# Mutational analysis of an antibody Fv designed against Ferrimonas TusB

The target was the sulfurtransferase complex subunit TusB from Ferrimonas. The site spanned its N-terminal segment, nearby loops and strands, and a helix near the C-terminus.

Target sequence: MSSLASLPTLHTLSQICANPDALMQQLRYRNNGDPVLLLQDAVLMAQQPRFSDSLNQLQLYILNDDLVARGVTIAPNVNATIIDYSQFVQLTLNTQQQVAW

Starting Fv: VH: QVQLVESGPGLVQPSQSLSITCTVSGFSLTNYSFHWVRQSPGKGLEWLGVIWIYGKTDYNAAFISRLSITKDNSKSQVFFKMNSLQPNDTAVYYCDRARKVFEYFDYWGQGTLVTVSA VL: DVLMTQSPLSLPVSLGDQASISCRSSQTLLDSRGQNELEWYLQKPGQSPKLLIYKASIRAYGVPDRFSGSGSGTDFTLKISRVEAEDLGVYYCFQSLHSPGTFGGGTKLEIK

A model of the two together, with the target as the first chain:
Amino acid sequence: MSSLASLPTLHTLSQICANPDALMQQLRYRNNGDPVLLLQDAVLMAQQPRFSDSLNQLQLYILNDDLVARGVTIAPNVNATIIDYSQFVQLTLNTQQQVAW
Amino acid sequence: QVQLVESGPGLVQPSQSLSITCTVSGFSLTNYSFHWVRQSPGKGLEWLGVIWIYGKTDYNAAFISRLSITKDNSKSQVFFKMNSLQPNDTAVYYCDRARKVFEYFDYWGQGTLVTVSA
Amino acid sequence: DVLMTQSPLSLPVSLGDQASISCRSSQTLLDSRGQNELEWYLQKPGQSPKLLIYKASIRAYGVPDRFSGSGSGTDFTLKISRVEAEDLGVYYCFQSLHSPGTFGGGTKLEIK
Repeated sequence: MSSLASLPTLHTLSQICANPDALMQQLRYRNNGDPVLLLQDAVLMAQQPRFSDSLNQLQLYILNDDLVARGVTIAPNVNATIIDYSQFVQLTLNTQQQVAW
Repeated sequence: QVQLVESGPGLVQPSQSLSITCTVSGFSLTNYSFHWVRQSPGKGLEWLGVIWIYGKTDYNAAFISRLSITKDNSKSQVFFKMNSLQPNDTAVYYCDRARKVFEYFDYWGQGTLVTVSA
Repeated sequence: DVLMTQSPLSLPVSLGDQASISCRSSQTLLDSRGQNELEWYLQKPGQSPKLLIYKASIRAYGVPDRFSGSGSGTDFTLKISRVEAEDLGVYYCFQSLHSPGTFGGGTKLEIK
């Protein structure tokens, strides 16, 4: 069976957003199905319940190394795929381009 | 938390139509494709078709004449309809979520058993 | 349709044994980007299948590292280095490169 004609774009965030509306505004150019990866300080949003509903609107990935480095436990209702560096490489190989915000 | 729940009729008479609703929760329907797979003792696991993120469908050629998949993003529901059921269509029917980036089935519903009378 | 042939059909083991399951496809599963579109799923009794391995060799999140996938083209192997009770069930390979996607017939991992 065939996938869609083009690969999706990987969107990365490395800084915490001021609030959930700012998060969604920063990601406004993503297409449906595009993966979103939280890196560095952006992972801190995943522990804050105020972001949970907005984060659950995304196809969300979080780098485990950045969670561990900051002692972050993600909030229980956040649906995210926690990945290592090898899986991060696989995300880049399976996306057409990578855009940092 | 991510859930997919199939709701179907259980028992179907021969030559009748099957309708199954997959209700999803814990994620946005708009970021994923949804595949239908069935499992039967005689044929094992069979892929039936898919509704892609923007609403296009592809069907297994063996089922294309009698299968229709639709969805309603606002209701978080995916709909499966298959016509002209026969006893060998008896199976557990699953709705499966797939990602665009890797296209594997990362979550499966619990399945709904559909029995077609002999 | 691509034929997916699994062997053995039944694999009796003792806990702690290594297990090895074969999947062969009638056509190459290597795509134009050099990736194998082959997945492994485990169905435990009374449950739906769950993803173990994708792209022939990449473990899904949360899958223990005692599971490993290998192979390319038409020959693929799933290995379990130390079988635990929670690993028992039926293992299916699935190819998604060719339409329609097709499953193997399954390999039942069970206690001797």

All structures were predicted, and every binding outcome was computed from the modelled interface rather than measured. Each variant was compared with the template, the best design up to that point. Antibody residues are labelled VH or VL and numbered sequentially along each chain; unlabelled residues belong to TusB.

## Variant 1

VH Lys100→Arg changed a CDR-H3 residue that lay against Pro8. Predicted affinity was essentially unchanged, and the template was kept. The arginine packed on Pro8 and Gly33, hydrogen-bonded to the Ser6 and Asn32 backbones and formed a salt bridge with Asp34. The cost of desolvating and ordering a long charged side chain may have offset these gains.

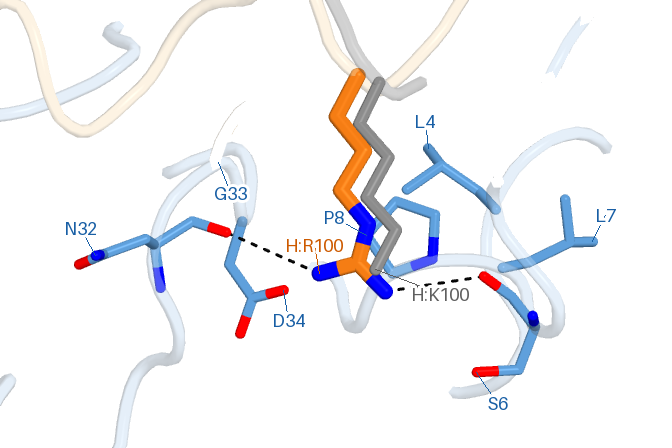
VH Lys100→Arg near Pro8, Asn32 and Asp34, with the old side chain gray, the new one orange and target residues blue. These views use one predicted model apiece and draw its polar contacts as dashes; a bond that most other predictions lack is treated as absent in the text.

## Variant 2

VH Thr30→Gly, VH Asn31→Lys and VH His35→Asn in CDR-H1 were combined with VH Tyr54→Arg in CDR-H2. The threonine had grazed Asn32 and Gly33, and the histidine Met1. The asparagine had hydrogen-bonded to Gly33, Gln57 and Gln59, while the tyrosine had packed on Asn32 and bonded to its backbone.

Computed binding dropped sharply, and the variant was discarded. No reliable complex was obtained, although disruption of those hydrogen bonds was a plausible cause.

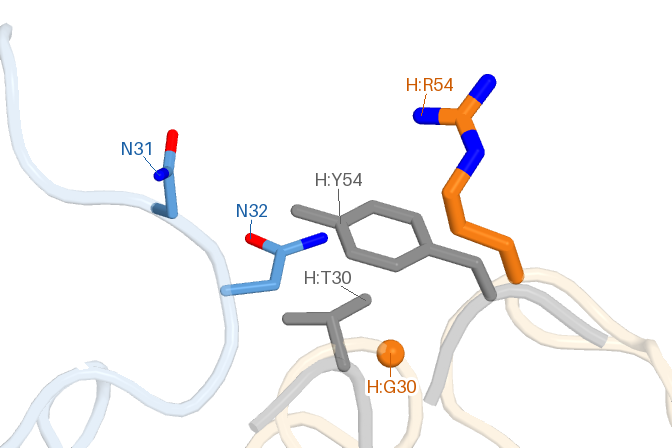
VH Tyr54→Arg and VH Thr30→Gly near target Asn31 and Asn32, superposed on the template's pose.

## Variant 3

VH Ile53→Pro (CDR-H2) and VL Ile58→Arg (CDR-L2) replaced residues packing on Asn32 and Gln90, respectively. In CDR-L3, VL Ser96→Arg and VL Ser99→Ala altered a backbone hydrogen-bond partner and a packing partner of Met1.

This variant ranked far worse and was dropped. Its placement on TusB was uncertain, so the effects of a rigid proline and two added charges could not be traced.

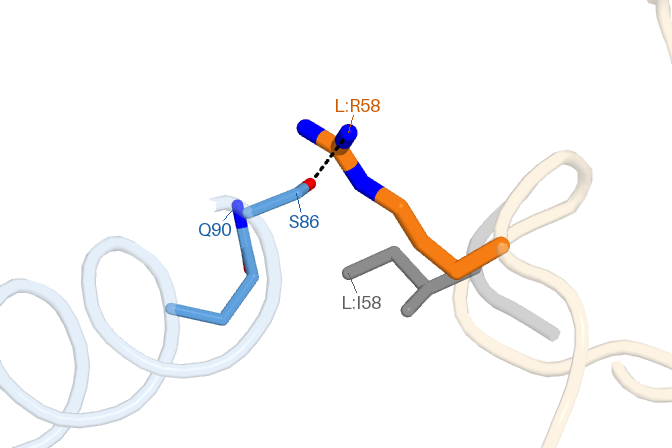
VL Ile58→Arg beside Ser86 and Gln90.

## Variant 4

VH Asn31→His was tested alone. This CDR-H1 asparagine had hydrogen-bonded to the Gly33 and Gln57 backbones, and through its own backbone to Gln59.

The mutation was predicted to weaken binding greatly and was rejected. No dependable pose emerged. A compact amide probably bridged the two target segments in a way that a bulkier ring could not, which would also fit the lysine in variant 2.

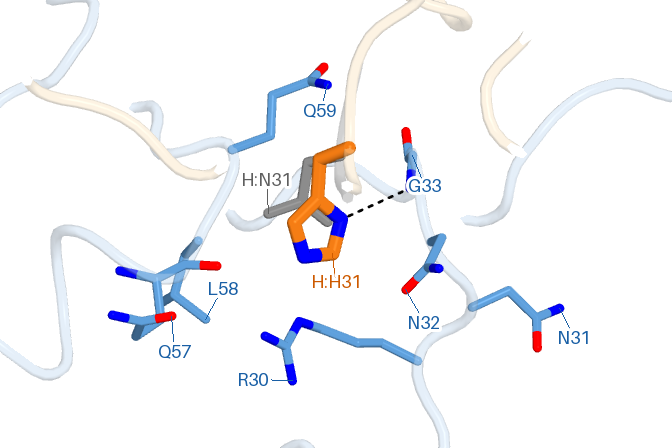
VH Asn31→His among Gly33, Gln57 and Gln59.

## Variant 5

VH Arg99→Lys replaced a CDR-H3 residue that packed on Gln59 and Tyr61 and hydrogen-bonded to Tyr61 and Thr81. It came with VL Arg33→Tyr (CDR-L1), where arginine had contacted Leu7 and bonded to Asn94, and with VL Ser96→Asp and VL Leu97→Tyr, both next to Met1.

Predicted affinity fell, so the template stood. The lysine lost the Tyr61 bond, neither tyrosine made steady contact, and the aspartate packed on Met1 without the serine's backbone bond. Any of these losses could have contributed.

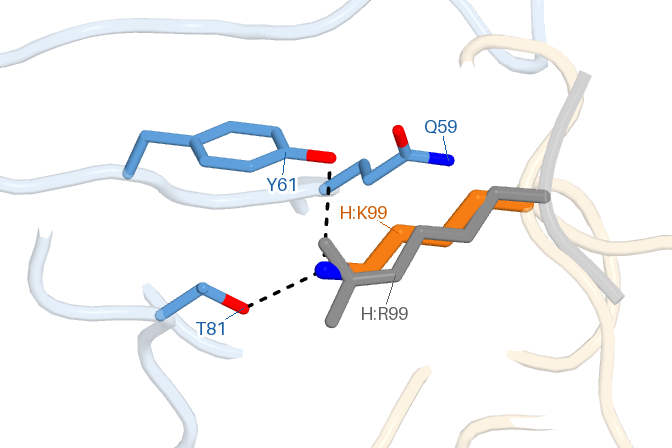
VH Arg99→Lys facing Gln59, Tyr61 and Thr81.

## Variant 6

VH Arg99→Asp reversed the charge facing Gln59, Tyr61 and Thr81. It was expected to reduce affinity and was not retained. The aspartate packed on and bonded to Tyr61 but missed the other two residues, and the bond from VH Asn31 to Gln59 disappeared. These uncharged partners may have compensated poorly for desolvating a carboxylate.

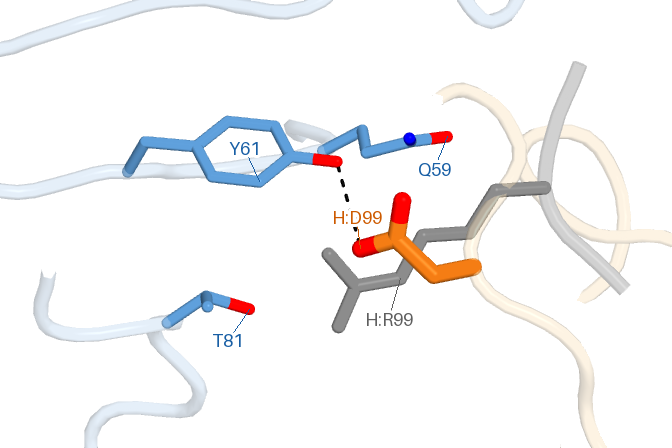
VH Arg99→Asp with Gln59, Tyr61 and Thr81.

## Variant 7

VH Arg99→Asn placed a short amide against the same three strand and loop residues. Computed binding went up, and this variant became the template. The asparagine packed on Gln59 and hydrogen-bonded to Tyr61, while the Thr81 bond and the VH Asn31 bond to Gln59 were lost. The contacts alone did not explain the gain, but comparison with the similarly sized aspartate suggested that a neutral amide suited this surface.

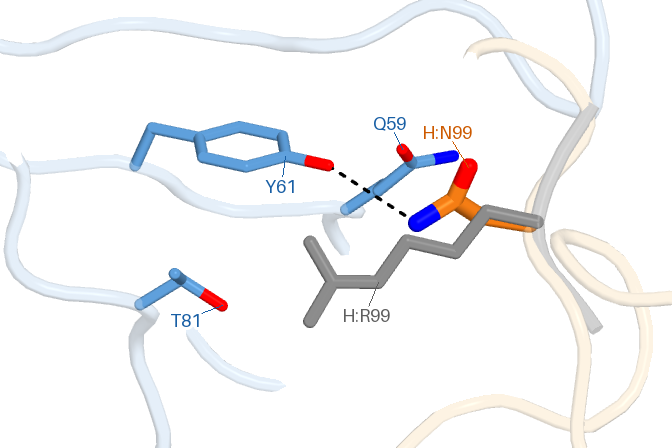
VH Arg99→Asn beside Gln59, Tyr61 and Thr81.

## Variant 8

VH Lys100→Thr replaced a residue now resting on Pro8 and Gly33. It was accompanied by VL Ser32→Glu, at a CDR-L1 position without steady contact; VL Ile58→Phe, against Gln90; and VL Ser96→Leu, at the backbone bond to Met1.

The combination was predicted to strengthen binding, and all four mutations were carried forward. The threonine packed on Leu4 and Gly33 and bonded to Gln59 and the Gly33 backbone. The phenylalanine lay on Gln90 and the leucine on Met1, while the glutamate stayed clear. VH Asn31 regained its Gln59 bond, and VH Tyr32 and VH Arg97 bonded to Asn79. This polar network may have helped, but no mutation was isolated.

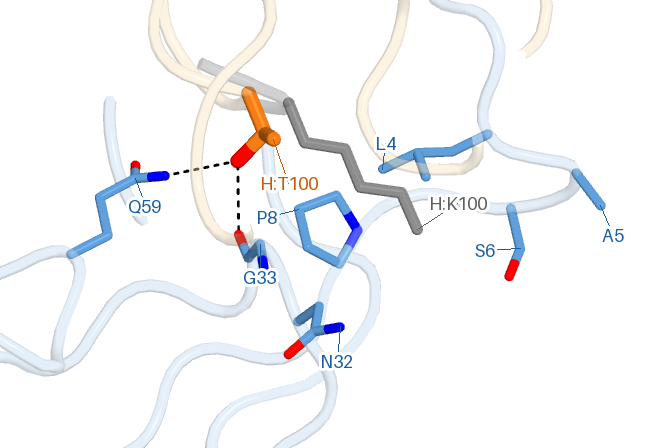
VH Lys100→Thr near Leu4, Gly33 and Gln59.

## Variant 9

VH Tyr107→Phe removed a hydroxyl from a CDR-H3 residue that brushed Asn79, and VL Ala60→Leu enlarged a CDR-L2 residue with no stable target contact.

Predicted affinity rose, and both entered the template. Neither position gained contacts, but VL Phe58 now also packed on Ser86. The effect was possibly indirect, through the positioning of the loops.

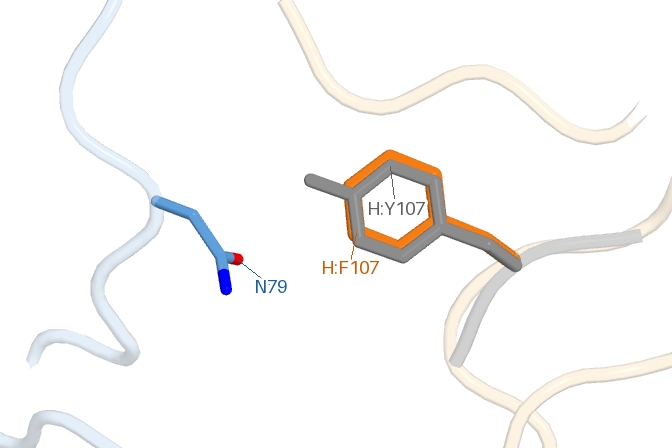
VH Tyr107→Phe next to Asn79.

## Variant 10

VH Asn99→Asp changed a residue that by now only skimmed Gln59 and Tyr61. VL Phe58→Ile removed the ring lying across Ser86 and Gln90.

The pair ranked worse and was set aside. The aspartate bonded to Tyr61, and the isoleucine reached only Gln90. Hydrogen bonds from VH Asn31 to Gln59, VH Thr100 to Gly33 and VL Arg59 to Gln87 were lost. The result echoed variant 6, though reduced helix packing could also have mattered.

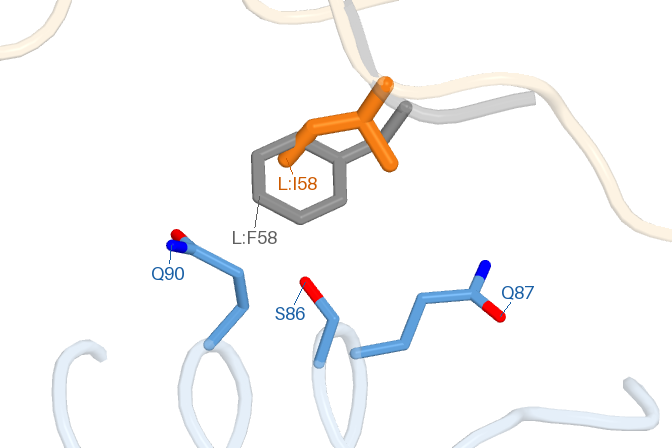
VL Phe58→Ile beside Ser86, Gln87 and Gln90.

## Variant 11

VH Tyr32→Leu replaced a CDR-H1 ring that packed on Gln59 and bonded to Asn79. VH Asn99→Thr altered the light contact with Gln59 and Tyr61.

A large fall in predicted affinity ruled this variant out. The threonine packed on Gln59 and bonded to Tyr61, but the leucine made no lasting contact, and VL Phe58 and VL Arg59 lost their hold on Ser86 and Gln87. Leucine lacked tyrosine's reach and hydroxyl, a likely but unisolated cause.

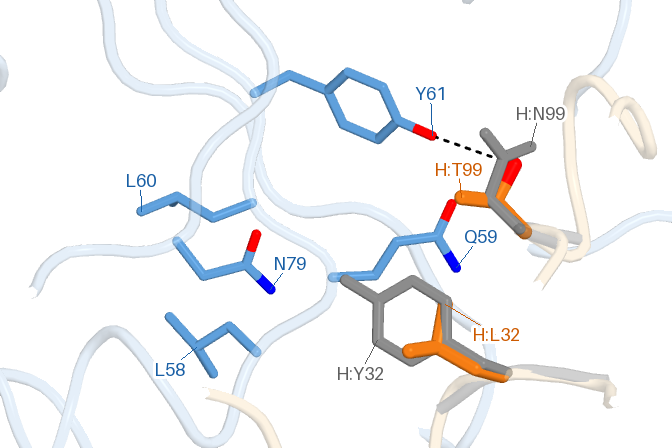
VH Asn99→Thr and VH Tyr32→Leu near Gln59, Tyr61 and Asn79.

## Variant 12

VL Tyr54→Asn replaced a framework residue hydrogen-bonded to Gln87, and VL Phe58→Asn replaced the ring on Ser86 and Gln90.

Computed binding went down, leaving the template in place. VL Asn54 had no steady partner, VL Asn58 packed on and bonded to Gln90, and the VL Arg59 bond to Gln87 vanished. Two small polar residues may have supported the helix contact less well.

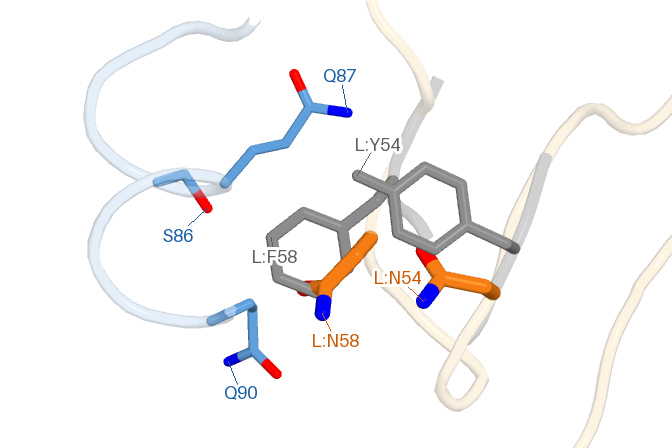
VL Phe58→Asn and VL Tyr54→Asn along Ser86, Gln87 and Gln90.

## Variant 13

In CDR-H1, VH Phe27→Tyr and VH Tyr32→Arg changed residues contacting Asn79, the latter also Gln59. In CDR-H3, VH Phe102→Tyr altered packing on Gln90 and Leu91, and VH Phe107→His a marginal Asn79 contact.

The set was expected to reduce affinity severely and was rejected. The new tyrosines bonded to the Leu58 and Gln87 backbones, respectively, but the arginine and histidine made only glancing contact. VH Ser28 lost Asn56 and Gln57, and VH Asn31 lost Gly33. Disturbance of CDR-H1 probably outweighed the added bonds.

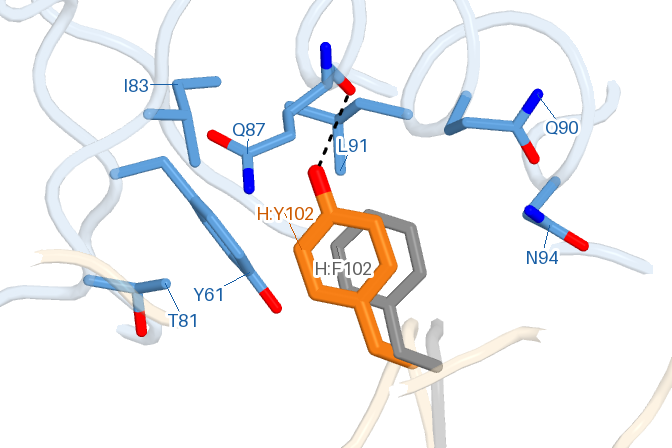
VH Phe102→Tyr among Tyr61, Gln87, Gln90 and Leu91.

## Variant 14

VL Tyr54→Phe removed the hydroxyl bonded to Gln87, and VL Ser99→Arg lengthened a residue at the fringe of Met1. The variant ranked about the same and was not adopted. The phenylalanine packed on Gln87 and the arginine on Met1, suggesting that the hydrogen bond was dispensable.

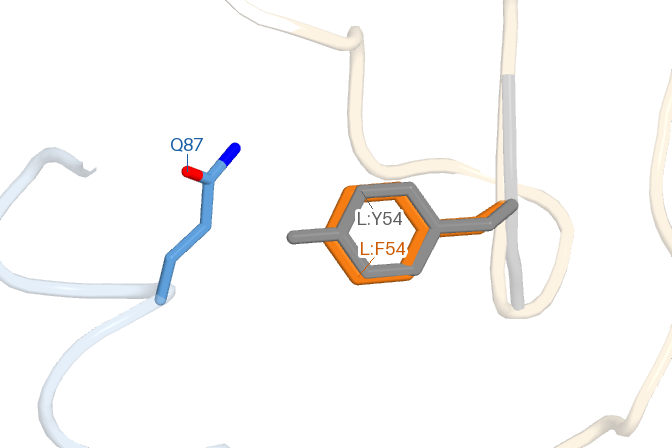
VL Tyr54→Phe against Gln87.

## Variant 15

VH Ser28→Phe changed a CDR-H1 residue that packed on Gln57 and shared a backbone bond with Asn56. VH Tyr54→Thr replaced the ring on Leu4 and Asn32. VL Tyr54→Asn and VL Leu96→Thr altered contacts with Gln87 and Met1.

Together they were predicted to weaken binding markedly, and none was kept. VL Thr96 gained a backbone bond to Met1, but VH Phe28 lost the one to Asn56, and neither VH Thr54 nor VL Asn54 held the target. Losses at several separate points probably added up.

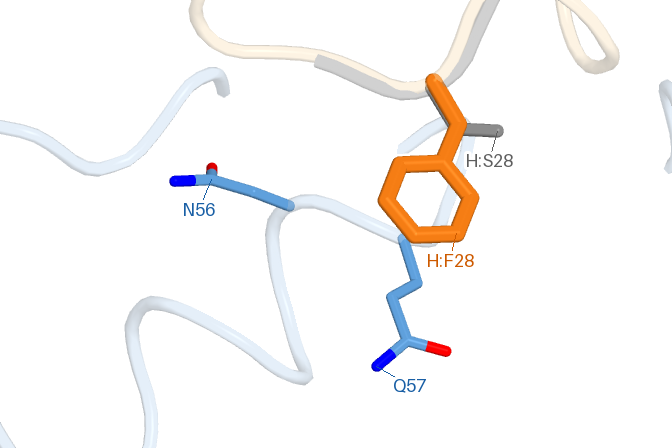
VH Ser28→Phe beside Asn56 and Gln57.

## Variant 16

VH Thr30→Val changed a slight contact with Asn32 and Gly33. VH Phe102→Tyr, VL Tyr54→Pro and VL Phe58→Gln all faced the helix, where the old residues had collectively touched Ser86, Gln87, Gln90 and Leu91.

Computed binding held level, and the template remained. The valine packed on Asn32, and the tyrosine added packing on Tyr61 and Gln87 and a bond to the Gln87 backbone. The proline made no steady contact and the glutamine little. VH gains may have balanced VL losses, and VH Tyr102 alone seemed unlikely to explain variant 13.

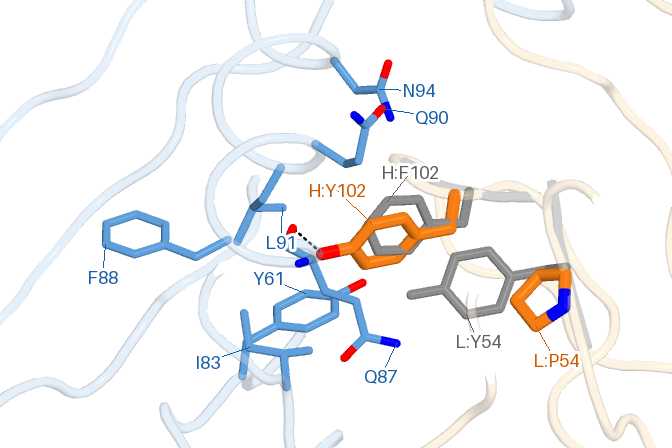
VH Phe102→Tyr and VL Tyr54→Pro near Tyr61, Gln87 and Gln90.

## Variant 17

VH Ile53→Gln replaced a residue now packed on Leu4, and VL Arg59→Asn a CDR-L2 residue whose backbone bonded to Gln87.

Predicted affinity declined, so neither was retained. The Gln87 bond survived, but the glutamine left Leu4 and only brushed Asn32, and VH Arg97 lost Asn79. Loss of hydrophobic packing on Leu4 was a plausible cause.

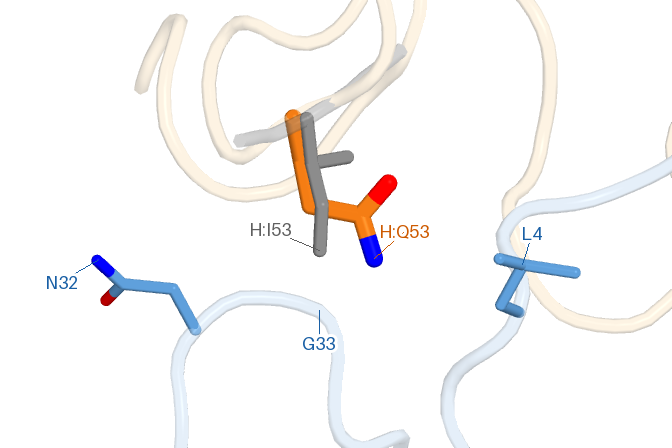
VH Ile53→Gln near Leu4, Asn32 and Gly33.

## Variant 18

VH Glu103→Ser shortened a CDR-H3 residue that grazed Met1 and Ser2, and VL Leu96→Phe enlarged one packed on Met1.

The variant ranked worse and was discarded. Neither new residue made steady contact, and VH Trp52 lost its packing on Met1, Ser2 and Ser3, suggesting that the target's N-terminus had been dislodged.

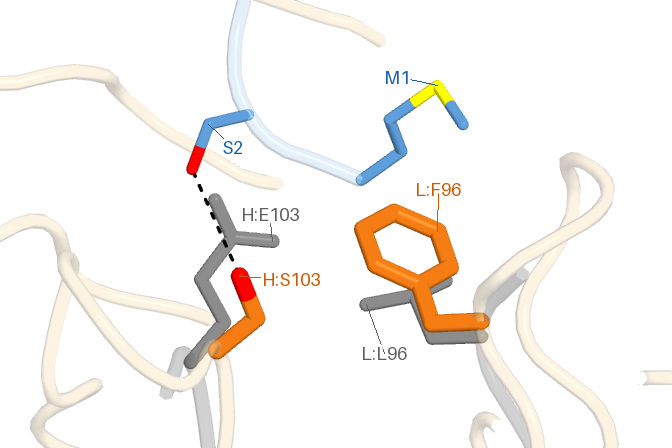
VH Glu103→Ser and VL Leu96→Phe near Met1 and Ser2.

## Final design

Variant 9 was the best overall, with a confidently modelled interface and far higher predicted affinity than the starting Fv. It carried VH Arg99→Asn, VH Lys100→Thr, VH Tyr107→Phe, VL Ser32→Glu, VL Ile58→Phe, VL Ala60→Leu and VL Ser96→Leu.

Final Fv: VH: QVQLVESGPGLVQPSQSLSITCTVSGFSLTNYSFHWVRQSPGKGLEWLGVIWIYGKTDYNAAFISRLSITKDNSKSQVFFKMNSLQPNDTAVYYCDRANTVFEYFDFWGQGTLVTVSA VL: DVLMTQSPLSLPVSLGDQASISCRSSQTLLDERGQNELEWYLQKPGQSPKLLIYKASFRLYGVPDRFSGSGSGTDFTLKISRVEAEDLGVYYCFQLLHSPGTFGGGTKLEIK

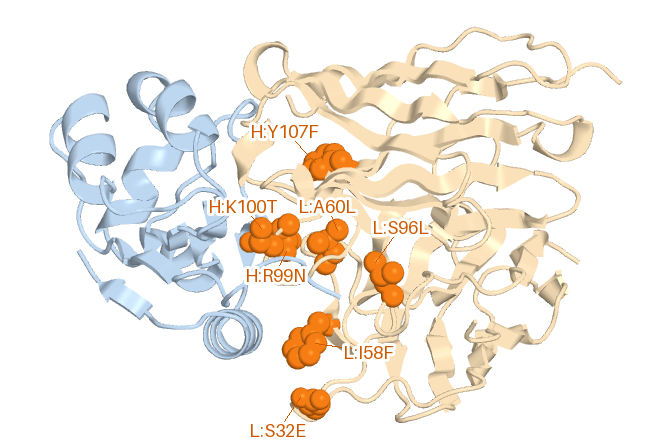
The final complex, with TusB pale blue, the Fv pale orange and side chains that differ from the start as orange spheres.

## What the predictions favored

Around Gly33, Gln57, Gln59 and Tyr61, the predictions favored compact, neutral hydrogen-bonding side chains. VH Asn31 and VH Asn99 had the clearest support, from single mutations, while VH Thr100 arrived as part of a group. VH Ser28 supplied a backbone bond to Asn56, and VH Tyr32 spanned Gln59 and Asn79; every variant replacing either ranked far worse.

At the target's N-terminus, the best design offered aromatic and aliphatic packing from VH Trp52, VH Ile53, VH Tyr54 and VL Leu96. The helix from Ser86 to Asn94 was covered by hydrophobic VH Val101, VH Phe102 and VL Phe58, with hydrogen bonds from VL Arg33 and the VL Arg59 backbone. This face tolerated some combined changes, including loss of the VL Tyr54 hydroxyl.

The predictions argued against a larger residue at VH position 31, a negative charge at VH position 99 and, less directly, loss of the tyrosines at VH positions 32 and 54. Extra hydrogen bonds or a salt bridge did not by themselves raise predicted affinity, and were a poor trade when they came with a disturbed CDR-H1 network.